Mutating a minibinder against a Cys-tRNA deacylase

The target is Cys-tRNA(Pro)/Cys-tRNA(Cys) deacylase from Chloroflexota, or possibly one domain of it.

Target sequence: MKITKTLAMRVLEGHGIPYEPVSYEVKEHLSAAEVAAVLGFPAEQTFKTLVVLPDRPAARPILALVPGDSQLDLKKLAAAAGEKKVQMAPQRDAERLTGLQKGGISPLALLDRGWPVVIDETVLLFDRIEISAGKVGAGVLVPVEPLLGLLRATAADIVGA

Starting minibinder: MDEQLDRIEKRVLEAFEEVFPGDPEAKEAFLADLEAARREDPEGRRKALIDMGRFLIREARSR

In silico complex, binder last:
């Protein structure tokens, strides 16, 4: 498997966090659940990273991580982040703000931005999860405990029923 | 495959013990739920274990 080392991978290595690189063929836009199926990894352990904008002037974006088979609940996220109201960043804005492509947005590649990170509480049920490595077609399997510490992530109920 | 599900189940059981320590009736019901989940196909078992885990996380938070 030939996987070019990404910024996200270098961040993990720089912090001494072991990870397993994974790759998948990009033929069409795949949902996170479809990526999990291609990798043979459970969709509940494949977390997608969504860019969310508070409805407040000069607010930083929020990175919301949710399982690939789940939908982000914006009201629950707003409450968890201490915001009155939030909205999904349109794809063009998400790409502009992050410098990353949709499907390749990684909180590890954005670590230096200092944006708040909120992750769905089911993450606490796993020893490892898969997240994007910052490039479409590349992911990392990472241990949960050191990941949450590195991201300073808040674990909360942020998915819809 | 089965190893991943066994790991999830172990974490779910650990969460149960933390939320309901020393409650034999709750433990009996919970073990029955685990056994029911084991009888499902792997996808169904995974979903059941995640649902059980979500419940326990919420119970821990409401105390």
């Amino acid at each position: 498997m030939k996987i070019t080392k990404t910024l996200a991978m270098r961040v993990l290595e720089g912090h001494g966090i072991p990870y397993e690189p994974v790759s998948y063929e990009v033929k069409e836009h795949l949902s996170a659940a479809e990526v999990a199926a291609v990798l043979g990894f459970p969709a509940e352990q494949t977390f997608k990273t969504l860019v969310v904008l508070p409805d407040r002037p000069a607010a930083r974006p929020i990175l919301a991580l949710v399982p690939g088979d789940s939908q982000l609940d914006l009201k629950k996220l707003a409450a968890a982040a201490g915001e009155k109201k939030v909205q999904m960043a349109p794809q063009r804005d998400a790409e502009r703000l992050t410098g990353l492509q949709k499907g390749g947005i990684s909180p590890l590649a954005l670590l230096d931005r200092g944006w708040p990170v909120v992750i769905d509480e089911t993450v606490l049920l796993f020893d490892r999860i898969e997240i994007s490595a910052g490039k479409v077609g590349a992911g990392v399997l990472v241990p949960v405990e050191p990941l949450l510490g590195l991201l300073r992530a808040t674990a909360a109920d942020i998915v819809g029923a | 495959m089965d190893e991943q599900l066994d790991r999830i189940e172990k974490r779910v059981l650990e969460a149960f013990e933390e939320v309901f320590p020393g409650d034999p009736e709750a433990k009996e019901a919970f073990l029955a739920d685990l056994e029911a989940a084991r009888r499902e196909d792997p996808e169904g078992r995974r979903k059941a274990l995640i649902d059980m885990g979500r419940f326990l996380i919420r119970e821990a938070r409401s105390r």

All structures and binding effects here are computed estimates, and none has been tested by experiment.

What happens when the binder's third helix takes three mutations, Arg46 to Ala, Arg54 to Pro and Arg61 to Gln? The starting design, our first incumbent, has no reliable placement on the target, so these arginines have no known partners. Predicted binding is reduced, and the placement stays uncertain. Proline may disrupt the helix, but the loss of positive charge could also matter.

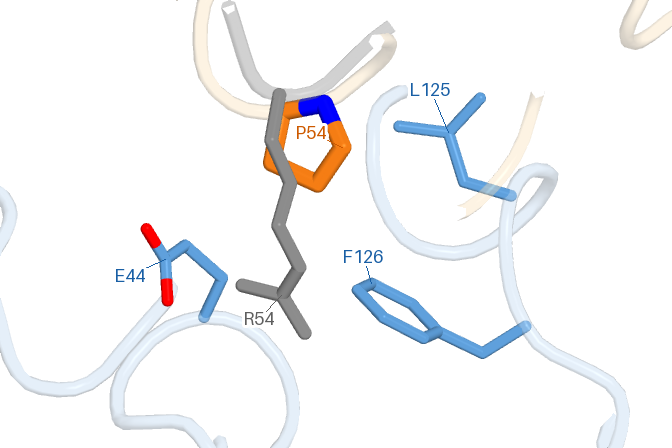
Arg54 to Pro near target Glu44, Leu125 and Phe126, with the old binder overlaid on the new pose, the old side chain gray, the new one orange and target residues blue. Dashes in these pictures mark polar contacts in a single prediction; the discussion ignores those that don't recur across predictions.

How does Lys27 to Gln fare in the binder's second helix? The lysine has no established contacts. The mutation is predicted to be tolerated, though it yields no dependable pose. Both side chains are polar and comfortable in helices, which may explain the indifference.

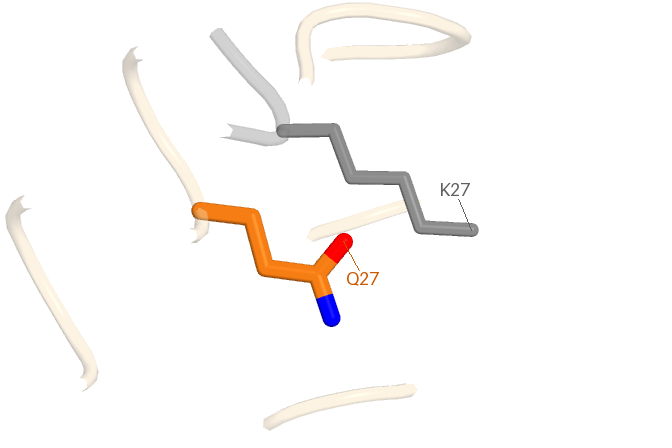
Lys27 to Gln, with no target residue close enough to show.

What about Arg11 to Trp with Val12 to Asn, in the binder's first helix? Neither original residue can be assigned a partner. Predicted binding is essentially unchanged. Even with a large aromatic ring on offer, the binder finds no definite site, and the starting design stays.

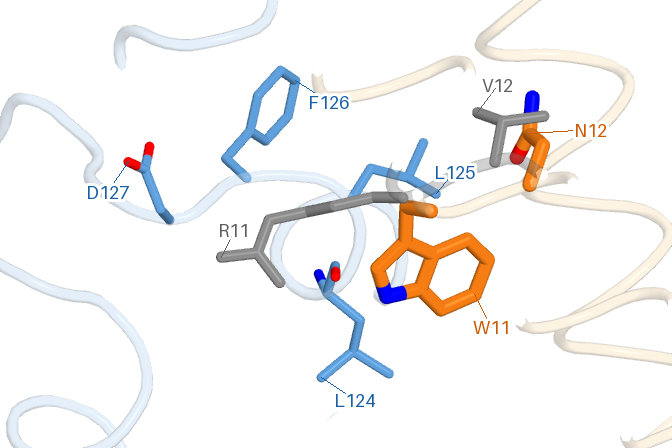
Arg11 to Trp and Val12 to Asn, with target Leu124, Leu125, Phe126 and Asp127.

Does it matter if the third helix receives Ile50 to Val and Ile57 to Pro? What these isoleucines touch is still unknown. The pair is predicted to be damaging, and the pose remains unresolved. Proline lacks the backbone hydrogen a helix needs, making it a plausible culprit, although valine also removes some hydrophobic surface.

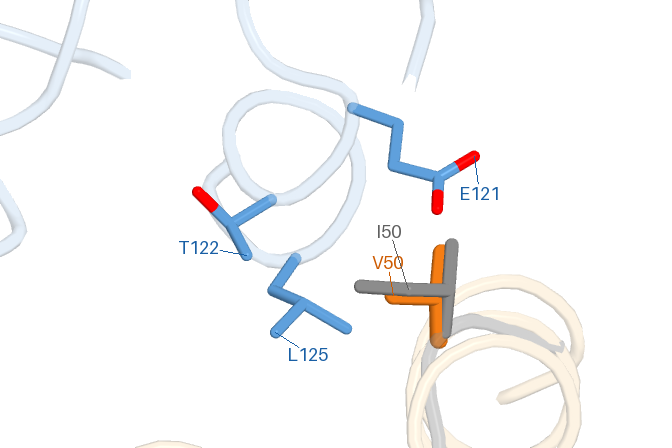
Ile50 to Val near target Glu121, Thr122 and Leu125, with the old binder overlaid on the new pose.

Where do Ile8 to Val, Arg54 to Lys and Ile57 to Arg lead? These positions in the binder's first and third helices likewise have no known contacts. Predicted binding is reduced, again without a trustworthy pose. Exchanging a hydrophobic side chain for a charge at position 57 is the most drastic step, but its effect cannot be separated from the others.

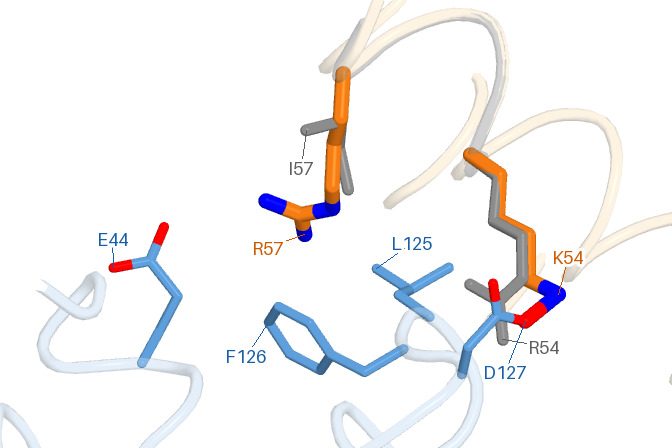
Arg54 to Lys and Ile57 to Arg near target Glu44, Leu125, Phe126 and Asp127, with the old binder overlaid on the new pose.

What follows from replacing two binder arginines, Arg11 to Asn and Arg54 to Phe? Neither has an identifiable partner in the incumbent. This variant is predicted to be damaging. It sheds positive charge, but with no settled pose there are no contacts to explain the result.

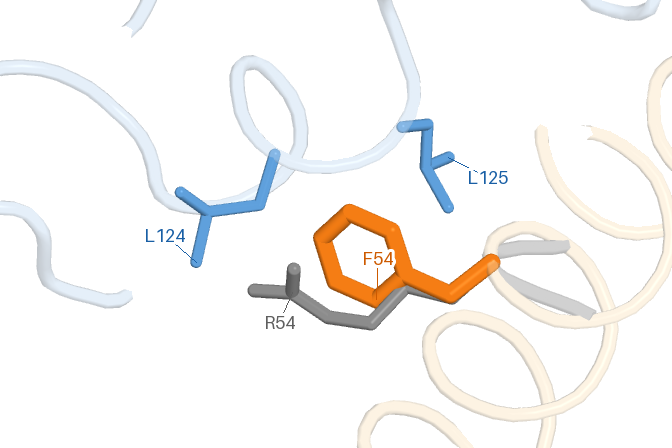
Arg54 to Phe near target Leu124 and Leu125, with the old binder overlaid on the new pose.

What does Ile57 to Phe do on its own? The isoleucine, in the binder's third helix, has no defined contacts. Predicted binding is greatly improved, and the variant becomes the incumbent. The binder now has a credible pose, with Phe57 resting against Glu121, Leu124 and Leu125 on a target helix. The broad ring probably covers the leucines and the hydrocarbon part of the glutamate better than isoleucine can, anchoring the complex.

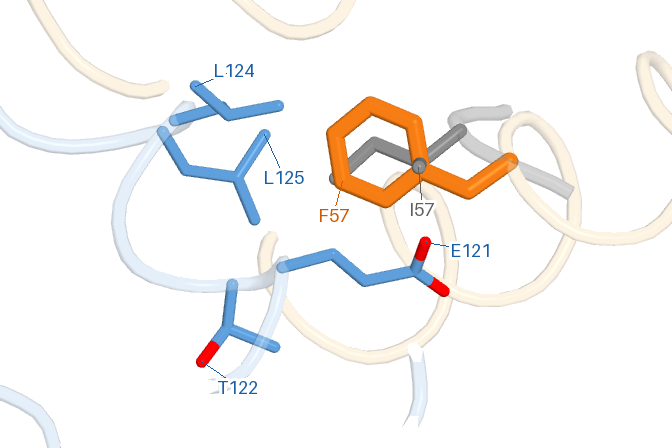
Ile57 to Phe, with target Glu121, Thr122, Leu124 and Leu125.

How does this incumbent respond to Ile8 to Thr? In the first helix, Ile8 lies against the target's Phe126. The mutation is predicted to be severely damaging and is dropped. Thr8 hydrogen-bonds to the backbone of target Leu125, and binder Ile50 gains contact with target Thr122, but position 8 no longer meets Phe126. In this design, a hydrogen bond seems a poor trade for hydrophobic cover on that ring.

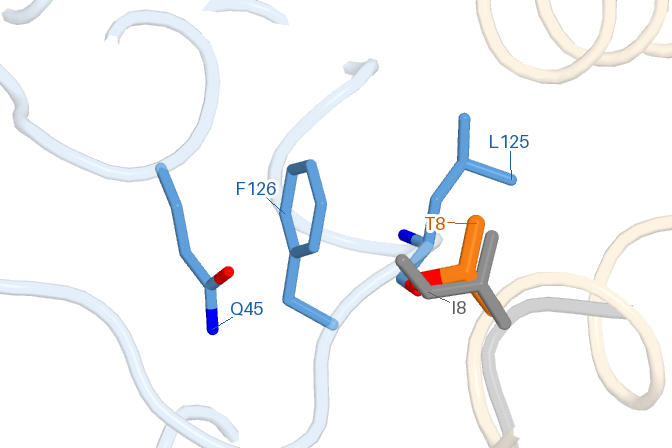
Ile8 to Thr, with target Gln45, Leu125 and Phe126.

What comes of Gln4 to Glu, near the start of the binder? The glutamine only grazes the target's Pro42 and Gln45. Predicted binding is about unchanged, so the incumbent stands. Glu4 forms a hydrogen bond to target Gln45, but such a bond at the rim of an interface probably gains little over bonding with water.

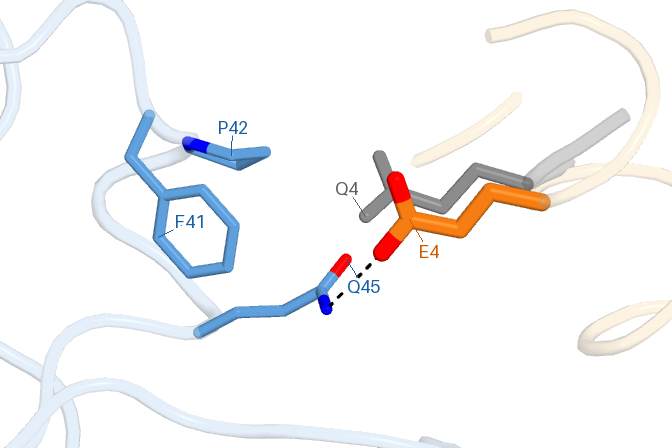
Gln4 to Glu, with target Phe41, Pro42 and Gln45.

And if Gln4 to Glu comes with Arg11 to Asn and Ile50 to Val? While Gln4 brushes target Pro42 and Gln45, Arg11 lies across target Leu125 and Phe126 and forms a salt bridge with Asp127. Ile50 touches target Glu44, Leu125 and Phe126. The combination is predicted to be damaging and is set aside. Glu4 again bonds to Gln45, Val50 keeps the isoleucine's partners, and binder Arg58 gains a hydrogen bond to the backbone of target Val159. Asn11 touches Leu125 and bonds to its backbone, but loses Phe126 and Asp127. Since Glu4 alone is neutral, the shorter side chains at 11 and 50 are the likely cause, separately or together.

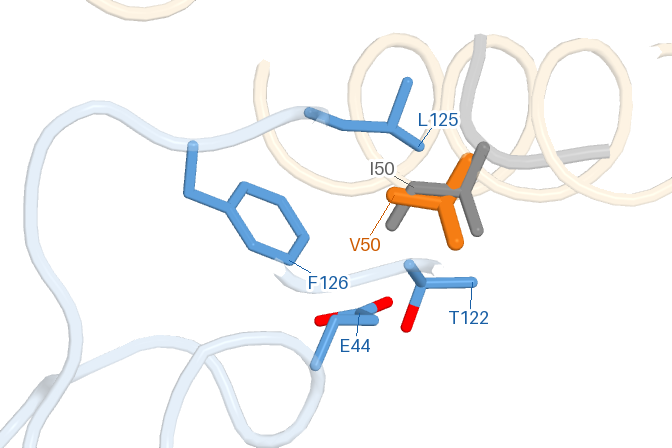
Ile50 to Val, with target Glu44, Thr122, Leu125 and Phe126.

What if Gln4 to Glu is paired with Ala15 to Leu? Gln4 has its light contact with target Pro42 and Gln45, and Ala15, farther along the first helix, has no lasting partner. Predicted binding is improved, and both mutations join the incumbent. Glu4 bonds to Gln45, while Leu15 makes no consistent target contact. Binder Arg7, Arg11 and Ile50 actually lose their packing against target Asp127, Phe126 and Leu125, respectively, so the contacts do not explain the gain. Given that Glu4 alone does little, leucine may help by firming up the binder's own fold.

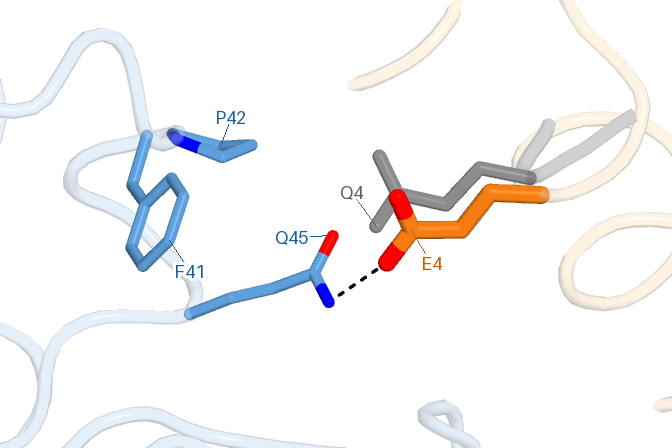
Gln4 to Glu, with target Phe41, Pro42 and Gln45.

Does Asp41 to Gly make a difference? The aspartate sits in the loop between the binder's second and third helices, without a persistent target contact. The mutation is predicted to be tolerated but is not kept. Glycine has no regular partner either, and the loop can apparently absorb its extra flexibility.

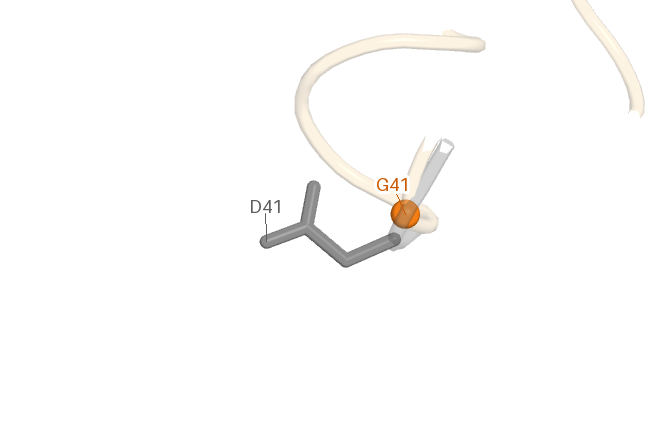
Asp41 to Gly, with no target residue near enough to appear.

How do Arg7 to Phe, Lys10 to Glu and Asp33 to Leu work together? Binder Arg7 forms a salt bridge with target Asp127, whereas Lys10 in the first helix and Asp33 in the second make no sustained target contact. The set is predicted to be advantageous, and all three are carried forward. Phe7 settles against target Phe126 and Asp127, while Glu10 and Leu33 remain uninvolved. Asp127 loses its salt bridges to both Arg7 and binder Arg11. Aromatic packing may be worth more here than exposed charge pairs, though the other two mutations could contribute through the fold.

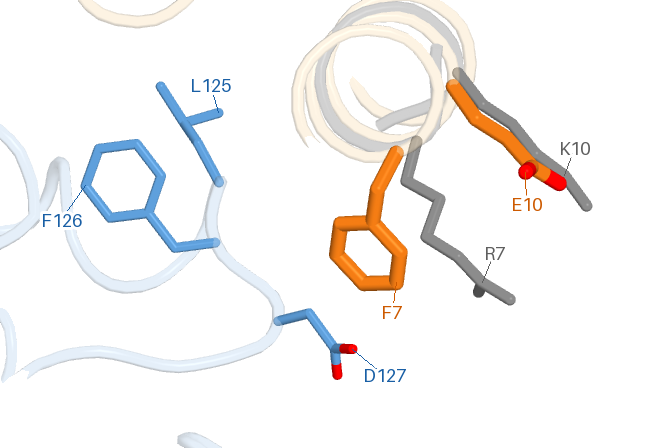
Arg7 to Phe and Lys10 to Glu, with target Leu125, Phe126 and Asp127.

What is the effect of Phe7 to Pro, Ile8 to Tyr and Phe57 to Tyr? In the incumbent, Phe7 contacts target Phe126 and Asp127, Ile8 contacts Leu125 and Phe126, and Phe57 contacts Glu121, Leu124 and Leu125. Predicted binding is sharply reduced, and the binder can no longer be placed with confidence. Proline may break the first helix, Tyr8 may be too bulky, and the hydroxyl of Tyr57 may sit badly beside the leucines. This variant cannot tell those explanations apart.

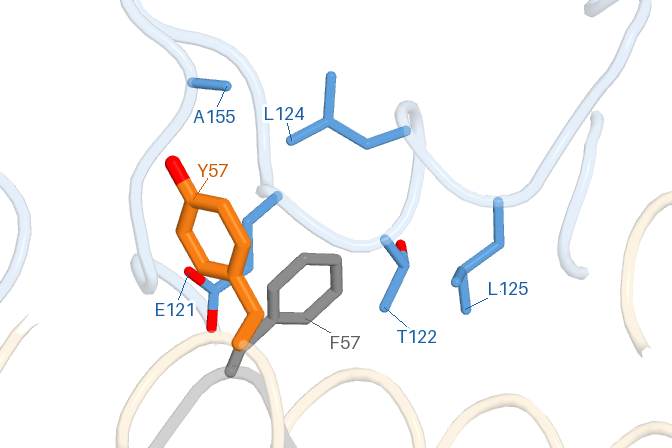
Phe57 to Tyr near target Glu121, Thr122, Leu124, Leu125 and Ala155, with the variant overlaid on the earlier design's pose.

How does Ile8 to Thr behave now, alongside Asp41 to Gly? Binder Ile8 rests on target Leu125 and Phe126, and Asp41 still has no stable partner. This time the pair is predicted to be tolerated, leaving the incumbent in place. Thr8 both touches Leu125 and bonds to its backbone, Gly41 stays uninvolved, and binder Arg46 loses a hydrogen bond to target Gln45. Perhaps Phe7 now covers Phe126 well enough to spare the isoleucine, although other mutations also distinguish this variant from the earlier one with threonine.

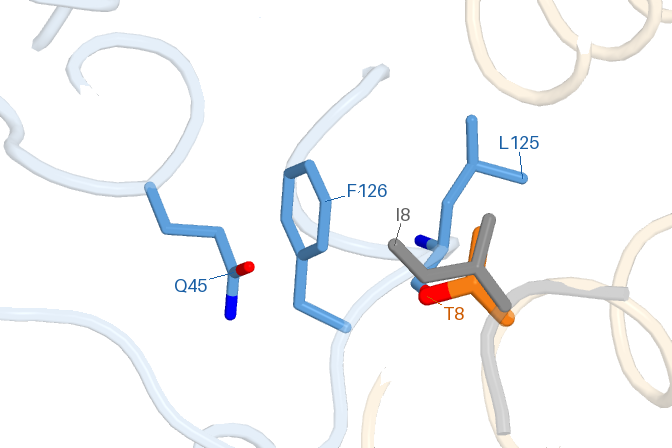
Ile8 to Thr, with target Gln45, Leu125 and Phe126.

What about one mutation in each binder helix, Asp2 to Ser, Ala29 to Glu and Ser62 to Ala? None of the original residues consistently touches the target. Predicted binding is practically unchanged, and the mutations are not adopted. The replacements make no lasting contacts either, which probably explains their small effect.

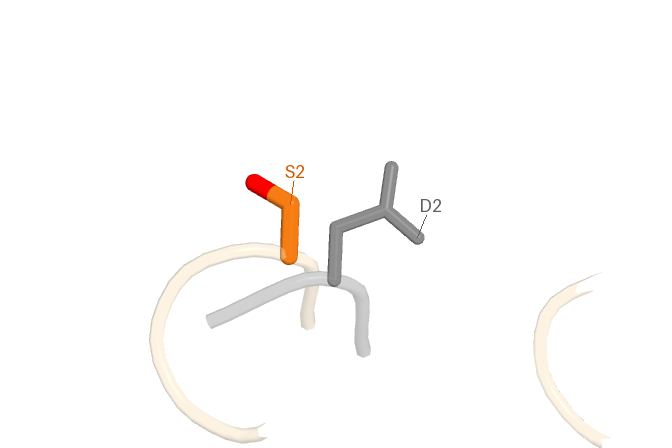
Asp2 to Ser, with no target residue within range of the view.

The best design overall carries Gln4 to Glu, Arg7 to Phe, Lys10 to Glu, Ala15 to Leu, Asp33 to Leu and Ile57 to Phe. Its predicted binding is greatly improved over the start, and its interface is modeled with confidence.

Final minibinder: MDEELDFIEERVLELFEEVFPGDPEAKEAFLALLEAARREDPEGRRKALIDMGRFLFREARSR

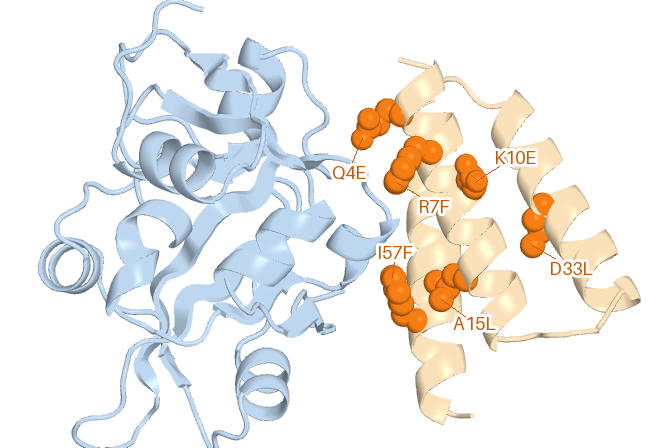
The whole final complex, with the target pale blue, the binder pale orange and side chains that differ from the start as orange spheres.

For this target, the predictions favor hydrophobic cover over its Leu124, Leu125 and Phe126, supplied by the binder's first and third helices. The strongest evidence is for phenylalanine at binder position 57, against target Glu121, Leu124 and Leu125. Binder Phe7, Ile8 and Ile50 gather around target Phe126, with Ile8 and the long side chain of Arg11 also touching Leu125.

Around that patch, the model places binder arginines against a largely acidic rim. Arg54 forms a salt bridge with target Asp120 and touches Thr122, Arg61 pairs with Glu121 and Asp157, and Arg46 lies along Pro42 and Glu44 while hydrogen-bonding to Gln45. None was mutated alone, so their individual worth is uncertain.

The predictions argue against proline in the contacting helices and against shortening positions 11 and 50 together, though both lessons come from combined mutations. They also discourage a small polar residue at position 8, at least without Phe7 beside it. Extra hydrogen bonds and salt bridges to target Asp127 appear less valuable than keeping the hydrophobic patch covered.